The starting design is a 78-residue helical minibinder that lays its first helix across a largely helical surface of its target, a bacterial group II intron maturase-specific domain-containing protein. All structures described here, and all gains, losses and ties in binding, are computed rather than measured.

Target sequence: MTRRATIVKETEGVVKSLNSRLRGWADYFSLGPVSKAYRGIDAHTRHRLRQWSCGKHKIQGQGRKRFTDEYLYGELGLLRLEKLTADLPWARA

Starting design: HLSYEEYKNMALTYYAFGWLWAELVPYDKPENLSEEQIKSLEKAEYYFSEFLERFPNEPQYKEAEEYYKRAKKILAEN

Target residues are marked as such throughout, and all others belong to the binder. Along the first helix, Leu12, Ala16 and Trp19 cover a hydrophobic patch around target Trp25 and Ile41, while Phe17, Leu20 and Trp21 gather around target His44. Toward one end of the helix, Asn9 hydrogen-bonds to the backbone of target Pro33 and Ala37; toward the other, Leu24 meets target Val14, Arg48 and Trp52. From the third helix, Glu63 and Tyr67 make polar contacts with target Arg21.

## Design 1

With glutamate in place of Leu20 and tyrosine in place of Trp21, the binder likely ranks far below its parent, the starting design. Leu20 originally rests against target His44 and Thr45, and Trp21 against target His44 and Arg48. No reliable bound pose emerges, possibly because burying a carboxylate at position 20 is costly.

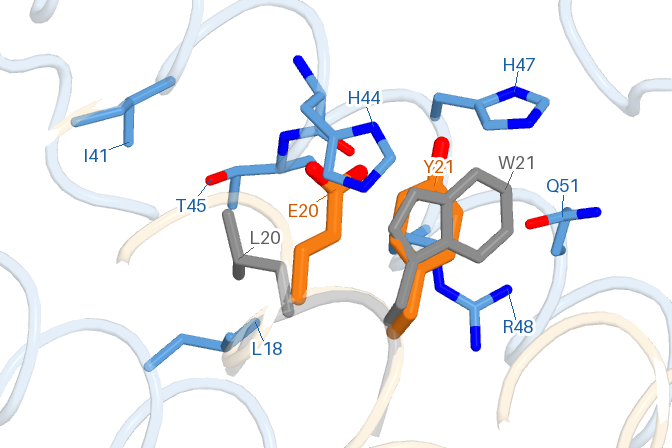
Glutamate in place of Leu20 and tyrosine in place of Trp21, overlaid on the parent's pose, with old side chains gray, new ones orange, and target residues, including His44 and Arg48, blue. Each close-up shows one of several predicted models, with close polar atoms joined by dashes; the text follows the consensus of the predictions, so the two can differ.

## Design 2

Predicted binding after introducing tyrosine in place of Lys8 and aspartate in place of Tyr67 is much weaker. In the parent, Lys8 lies against target Phe29 and Tyr67 hydrogen-bonds to target Arg21. Aspartate may be too short to reach that arginine, although the mutant's placement is too uncertain to tell.

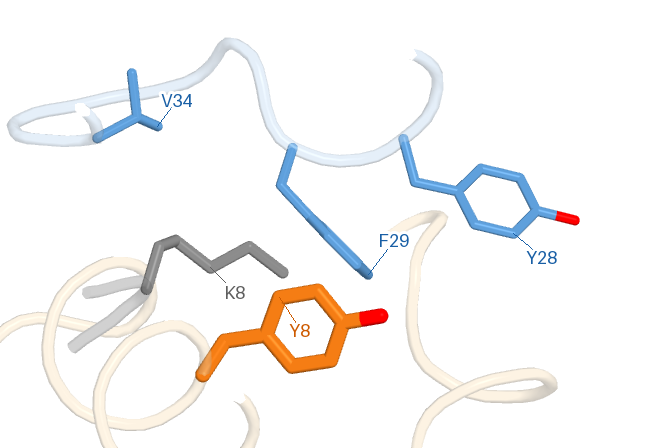
Tyrosine in place of Lys8, near target Tyr28, Phe29 and Val34.

## Design 3

Binding is modelled for phenylalanine in place of Asn9, aspartate in place of Leu20 and proline in place of Trp21, which together hurt it severely. No dependable complex is obtained. Phenylalanine cannot reproduce the side-chain hydrogen bonds of asparagine, aspartate puts charge at a packing position, and proline may distort the helix facing target His44.

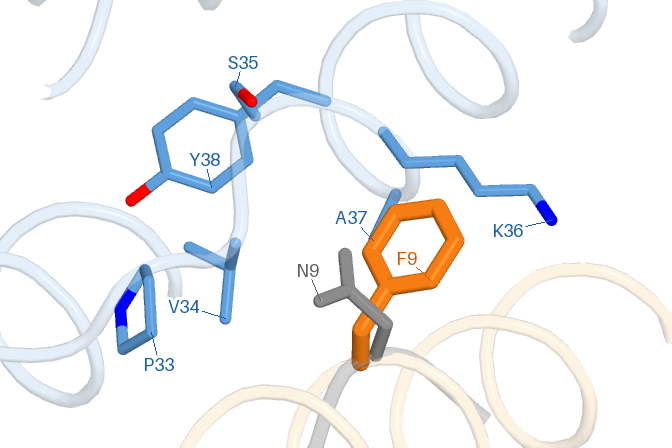
Phenylalanine in place of Asn9, overlaid on the parent's pose near target Pro33, Val34 and Ala37.

## Design 4

Methionine in place of Trp19 and isoleucine in place of Pro59, when introduced into the parent, shift predicted binding unfavorably. Trp19 originally spans target Leu18, Arg21 and Trp25, while Pro59, in a loop, touches target Tyr28. The new contacts are unresolved, but flexible methionine may substitute poorly for a broad ring.

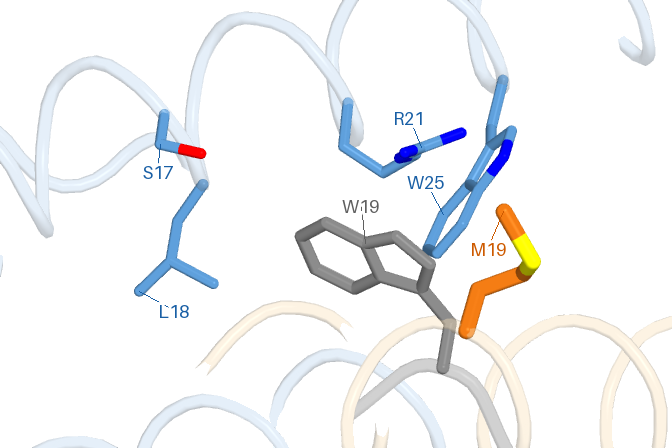
Methionine in place of Trp19, near target Leu18, Arg21 and Trp25.

## Design 5

With tyrosine in place of each of Leu20, Trp21 and Leu24, the binder likely ranks far below the parent. The original residues cover the target helix bearing His44, Arg48 and Trp52. The mutant has no convincing pose, perhaps because tyrosines crowd the spaces that the two leucines fill.

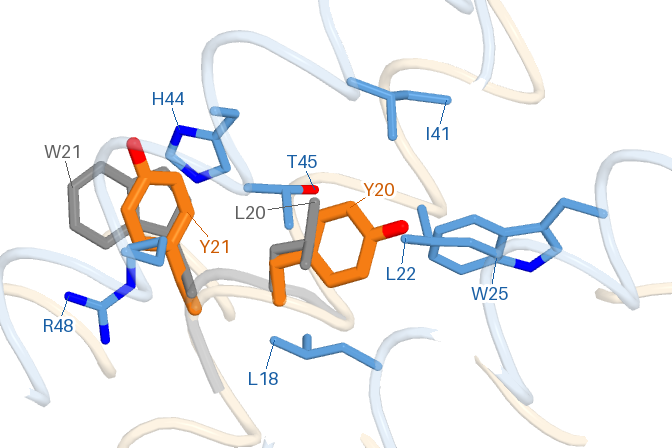
Tyrosines in place of Leu20 and Trp21, overlaid on the parent's pose near target His44, Thr45 and Arg48.

## Design 6

Predicted binding after introducing glutamine in place of Asn9 and tyrosine in place of both Trp19 and Trp21 is stronger. Gln9 keeps a hydrogen bond to the backbone of target Ala37 and meets target Leu31. Tyr19 stays against target Arg21 and Trp25, and Tyr21 against target His44 and Arg48, though without the earlier hydrogen bonds.

Elsewhere, Glu5 leaves target Pro33, while Glu58 and Gln60 engage target Tyr28. The smaller rings may let the binder settle differently while preserving aromatic packing. All three mutations are carried forward in the new parent.

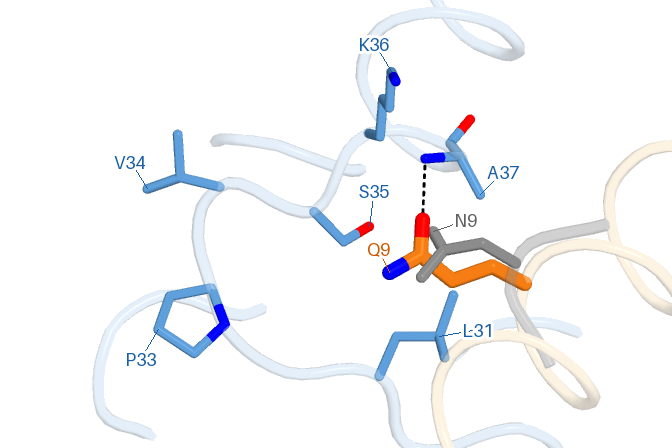
Glutamine in place of Asn9, near target Leu31, Pro33 and Ala37.

## Design 7

Binding is computed for tyrosine in place of Glu5 and serine in place of Leu20, which greatly impair it. Glu5 only grazes target Leu31, whereas Leu20 sits against target His44 and Thr45. Lost leucine packing is therefore the likelier cause, though there is no trustworthy pose to confirm it.

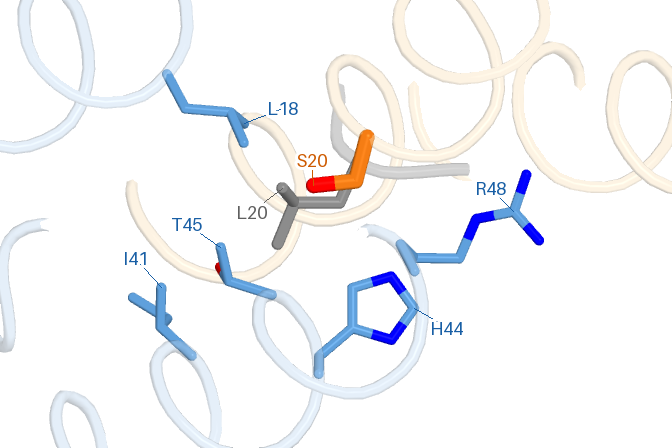
Serine in place of Leu20, near target His44, Thr45 and Arg48.

## Design 8

Isoleucine in place of Tyr15 and phenylalanine in place of Pro26, when built into the parent, shift predicted binding favorably. Direct contacts do not explain this: Ile15 touches target Trp25 less than tyrosine does, and Phe26 has no persistent partner. However, Leu24 now meets target Val14, and Tyr27 hydrogen-bonds to the backbone of target Glu10. Removing proline may regularize this end of the helix. This design becomes the parent.

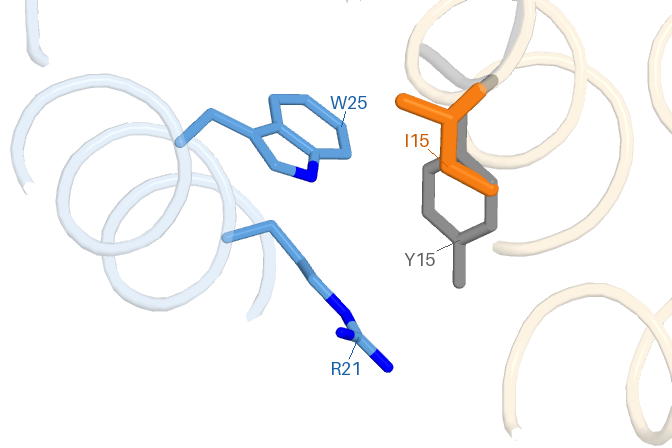
Isoleucine in place of Tyr15, near target Arg21 and Trp25.

## Design 9

With tyrosine in place of Gln9 and glutamate in place of Phe17, the binder likely ranks below the parent. Tyr9 touches target Lys36 and Ala37 but lacks glutamine's hydrogen bonds to their backbone. Glu17 trades packing against target Gly40, Ile41 and His44 for a hydrogen bond to that histidine, probably a poor exchange.

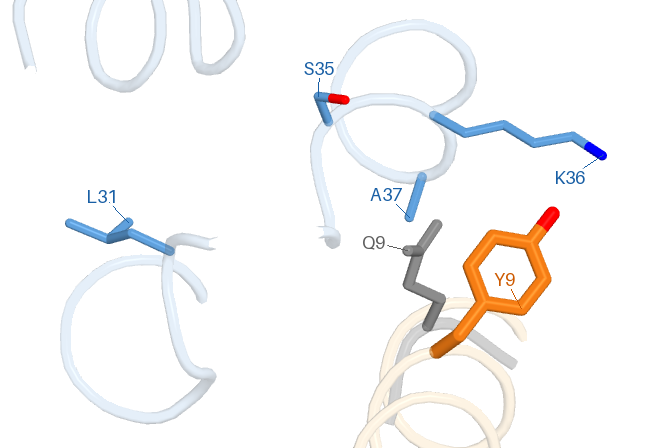
Tyrosine in place of Gln9, near target Leu31, Lys36 and Ala37.

## Design 10

Predicted binding after introducing glycine in place of Gln9 and lysine in place of Pro59 is stronger. Gly9 only brushes target Ala37, suggesting that glutamine's hydrogen bonds are dispensable, and Lys59 retains the contact with target Tyr28. The benefit may lie elsewhere: Ile15 closes onto target Trp25, and Tyr19 reaches target Leu18 and hydrogen-bonds to the backbone of target Ser17. Both mutations pass into the new parent.

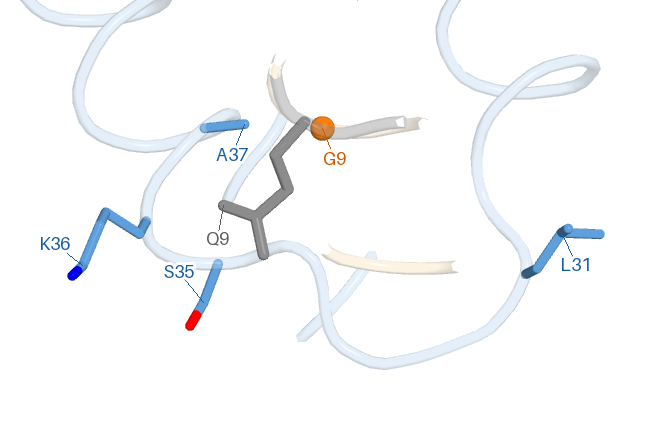
Glycine in place of Gln9, near target Leu31, Lys36 and Ala37.

## Design 11

Binding is modelled for valine in place of Leu12 and glutamine in place of Tyr19, which weaken it sharply. Valine keeps most of leucine's neighbors but misses target Ala26. Gln19 hydrogen-bonds to target Trp25 yet gives up the ring's packing against target Leu18, Arg21 and Trp25, and Glu63 loses that tryptophan too. The hydrophobic patch is probably less well covered.

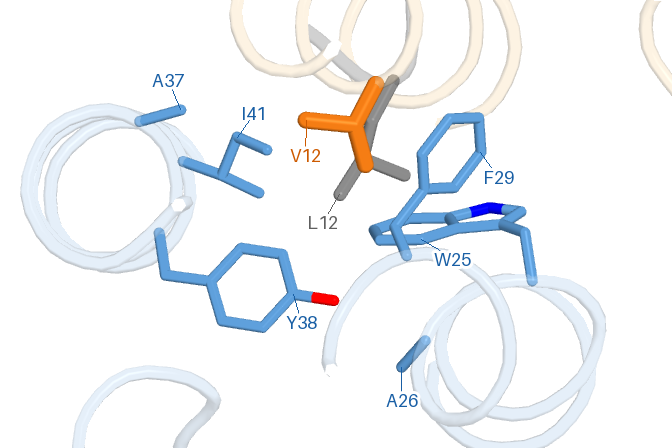
Valine in place of Leu12, among target Trp25, Ala26, Phe29, Tyr38 and Ile41.

## Design 12

Isoleucine in place of Asp28, valine in place of Gln60 and isoleucine in place of Tyr67, when added to the parent, shift predicted binding very unfavorably. Val60 and Ile67 still contact the target's aromatic rings. Ile28, however, forfeits a salt bridge to target Lys56 and a hydrogen bond to target Trp52, a plausible source of the decline.

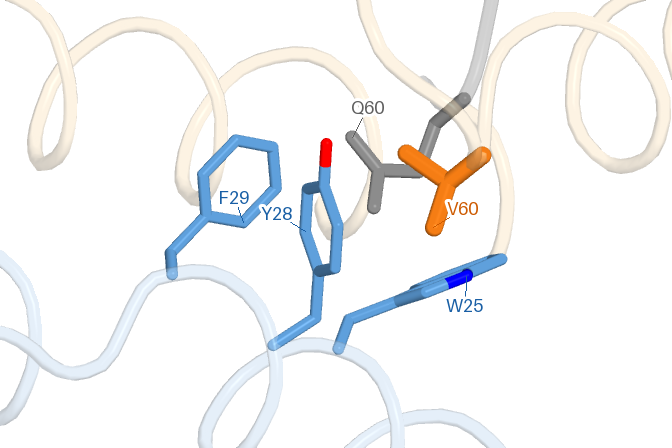
Valine in place of Gln60, near target Trp25, Tyr28 and Phe29.

## Design 13

With leucine in place of Phe17 and tryptophan in place of Tyr19, the binder likely falls below the parent. Leu17 retains target His44 but loses target Gly40 and Ile41. Trp19 packs much as tyrosine does, without the hydrogen bond to target Ser17, and its bulk may explain why Ile15 and Glu63 separate from target Trp25.

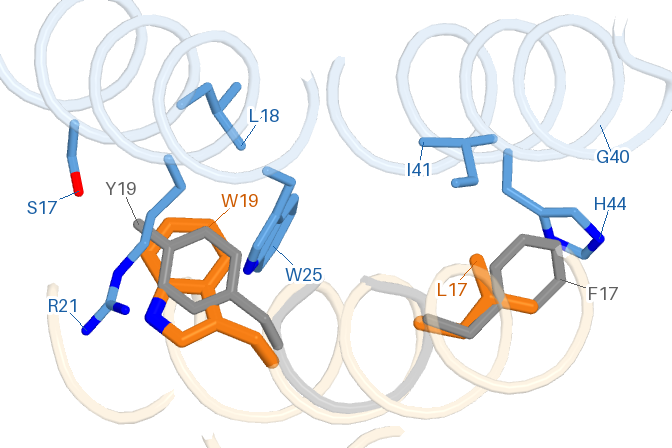
Tryptophan in place of Tyr19 and leucine in place of Phe17, near target Ser17, Trp25, Ile41 and His44.

## Design 14

Predicted binding after introducing tyrosine in place of Phe17 and serine in place of Tyr19 is weaker. Tyr17 gains a hydrogen bond to the backbone of target Gly40, and Ser19 one to target Arg21, but serine no longer reaches target Ser17 or Leu18. The new polar contacts apparently do not make up for the missing ring.

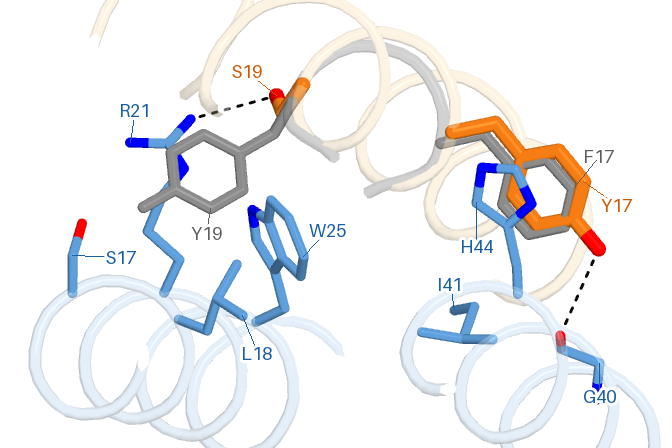
Serine in place of Tyr19 and tyrosine in place of Phe17, near target Arg21, Trp25, Gly40 and His44.

## Design 15

Binding is computed for arginine in place of Leu20, isoleucine in place of Glu23 and aspartate in place of Glu63, which reduce it greatly. The mutant cannot be placed with confidence. Arg20 may be repelled by target Arg48, and the shorter Asp63 may miss glutamate's salt bridge to target Arg21. Glu23 has little contact to lose.

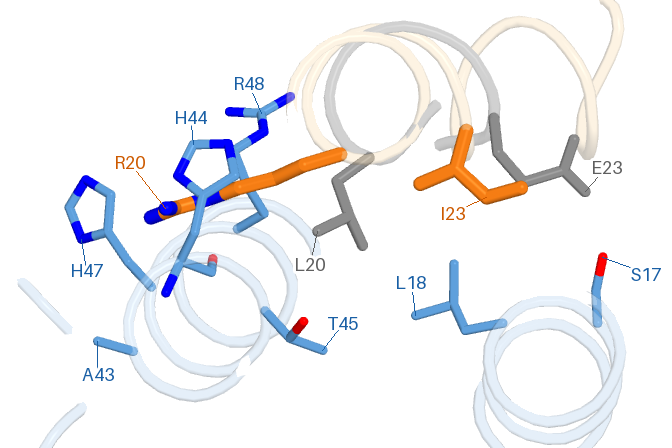
Arginine in place of Leu20 and isoleucine in place of Glu23, overlaid on the parent's pose near target Leu18, His44 and Arg48.

## Design 16

Phenylalanine in place of Tyr21, proline in place of Glu23 and arginine in place of Glu63, when put into the parent, shift predicted binding steeply downward. No well-defined complex results. Phenylalanine could in principle preserve the packing against target His44 and Arg48, but proline probably disrupts the helix, and Arg63 would confront target Arg21 with a like charge.

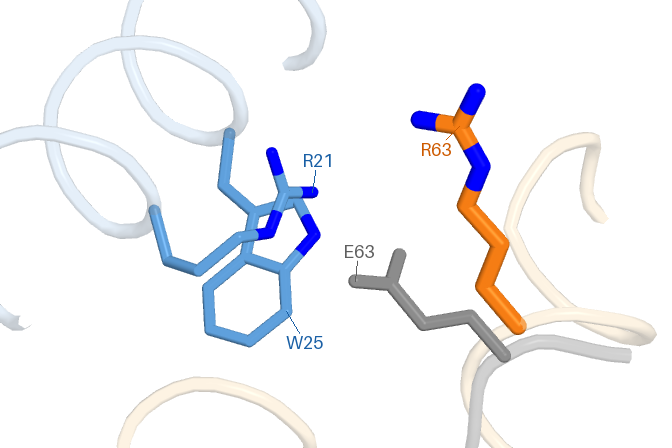
Arginine in place of Glu63, overlaid on the parent's pose near target Arg21 and Trp25.

## Design 17

With leucine in place of both Lys8 and Gln60, the binder likely ranks far below the parent. Local contacts offer no explanation, since Leu8 still meets target Phe29 and Leu31, and Leu60 target Tyr28 and Phe29. Farther away, Ile15 leaves target Trp25 and Tyr19 loses its hydrogen bond, hinting at a changed fit.

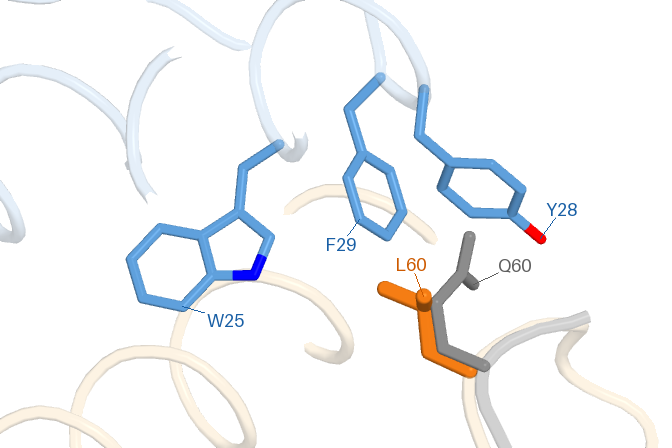
Leucine in place of Gln60, near target Trp25, Tyr28 and Phe29.

## Design 18

Predicted binding after introducing isoleucine in place of both Leu12 and Thr13, and leucine in place of Glu58, is about the same. Ile12 loses target Ala26, while Ile13 firms up marginal contacts with target Ala37 and Ile41, as Leu58 does with target Phe29. These effects may cancel, and the parent is retained.

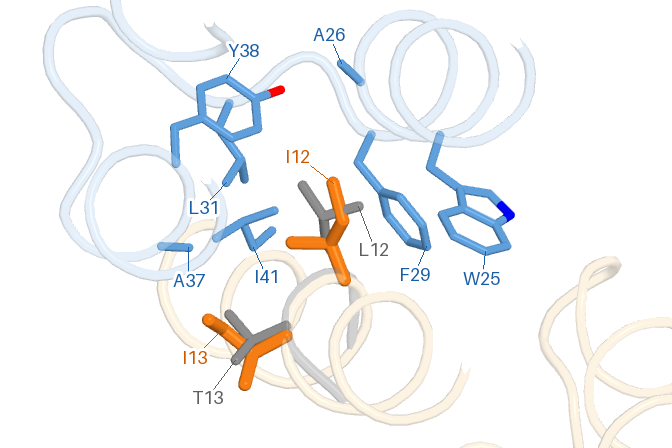
Isoleucines in place of Leu12 and Thr13, near target Trp25, Ala26, Ala37 and Ile41.

## Final design and interface preferences

Design 10 is the best overall and is predicted to bind far better than the starting design. It carries Gly9, Ile15, Tyr19, Tyr21, Phe26 and Lys59.

Final sequence: HLSYEEYKGMALTYIAFGYLYAELVFYDKPENLSEEQIKSLEKAEYYFSEFLERFPNEKQYKEAEEYYKRAKKILAEN

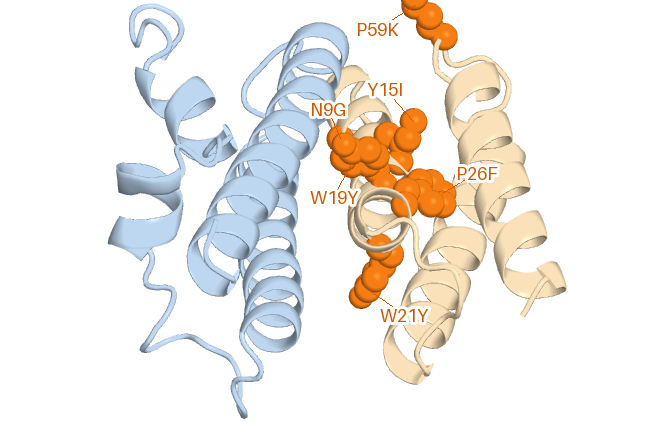
The final complex, with the target pale blue, the binder pale orange, and side chains that differ from the start as orange spheres.

Because every design combines mutations, preferences at single positions remain inferences. The predictions favor an unbroken first helix with a closely fitted nonpolar face. Leucine at 12 fills the site among target Trp25, Ala26, Phe29, Tyr38 and Ile41, and tyrosine at 19 combines ring packing with a hydrogen bond to the target backbone. Around target His44, the favored set is phenylalanine at 17, leucine at 20 and tyrosine at 21. Position 9 appears to need no side chain.

At the margins, the predictions favor complementary charges, with Asp28 opposite target Lys56 and Glu63 opposite target Arg21, and long polar side chains at 8 and 60 beside target Phe29. They argue against proline within the first helix, nonaromatic residues at 17 or 19, and indiscriminately hydrophobic edges. Most consistently, they argue against replacing Leu20, since every design with a charged, small polar or aromatic residue there is expected to bind far more weakly.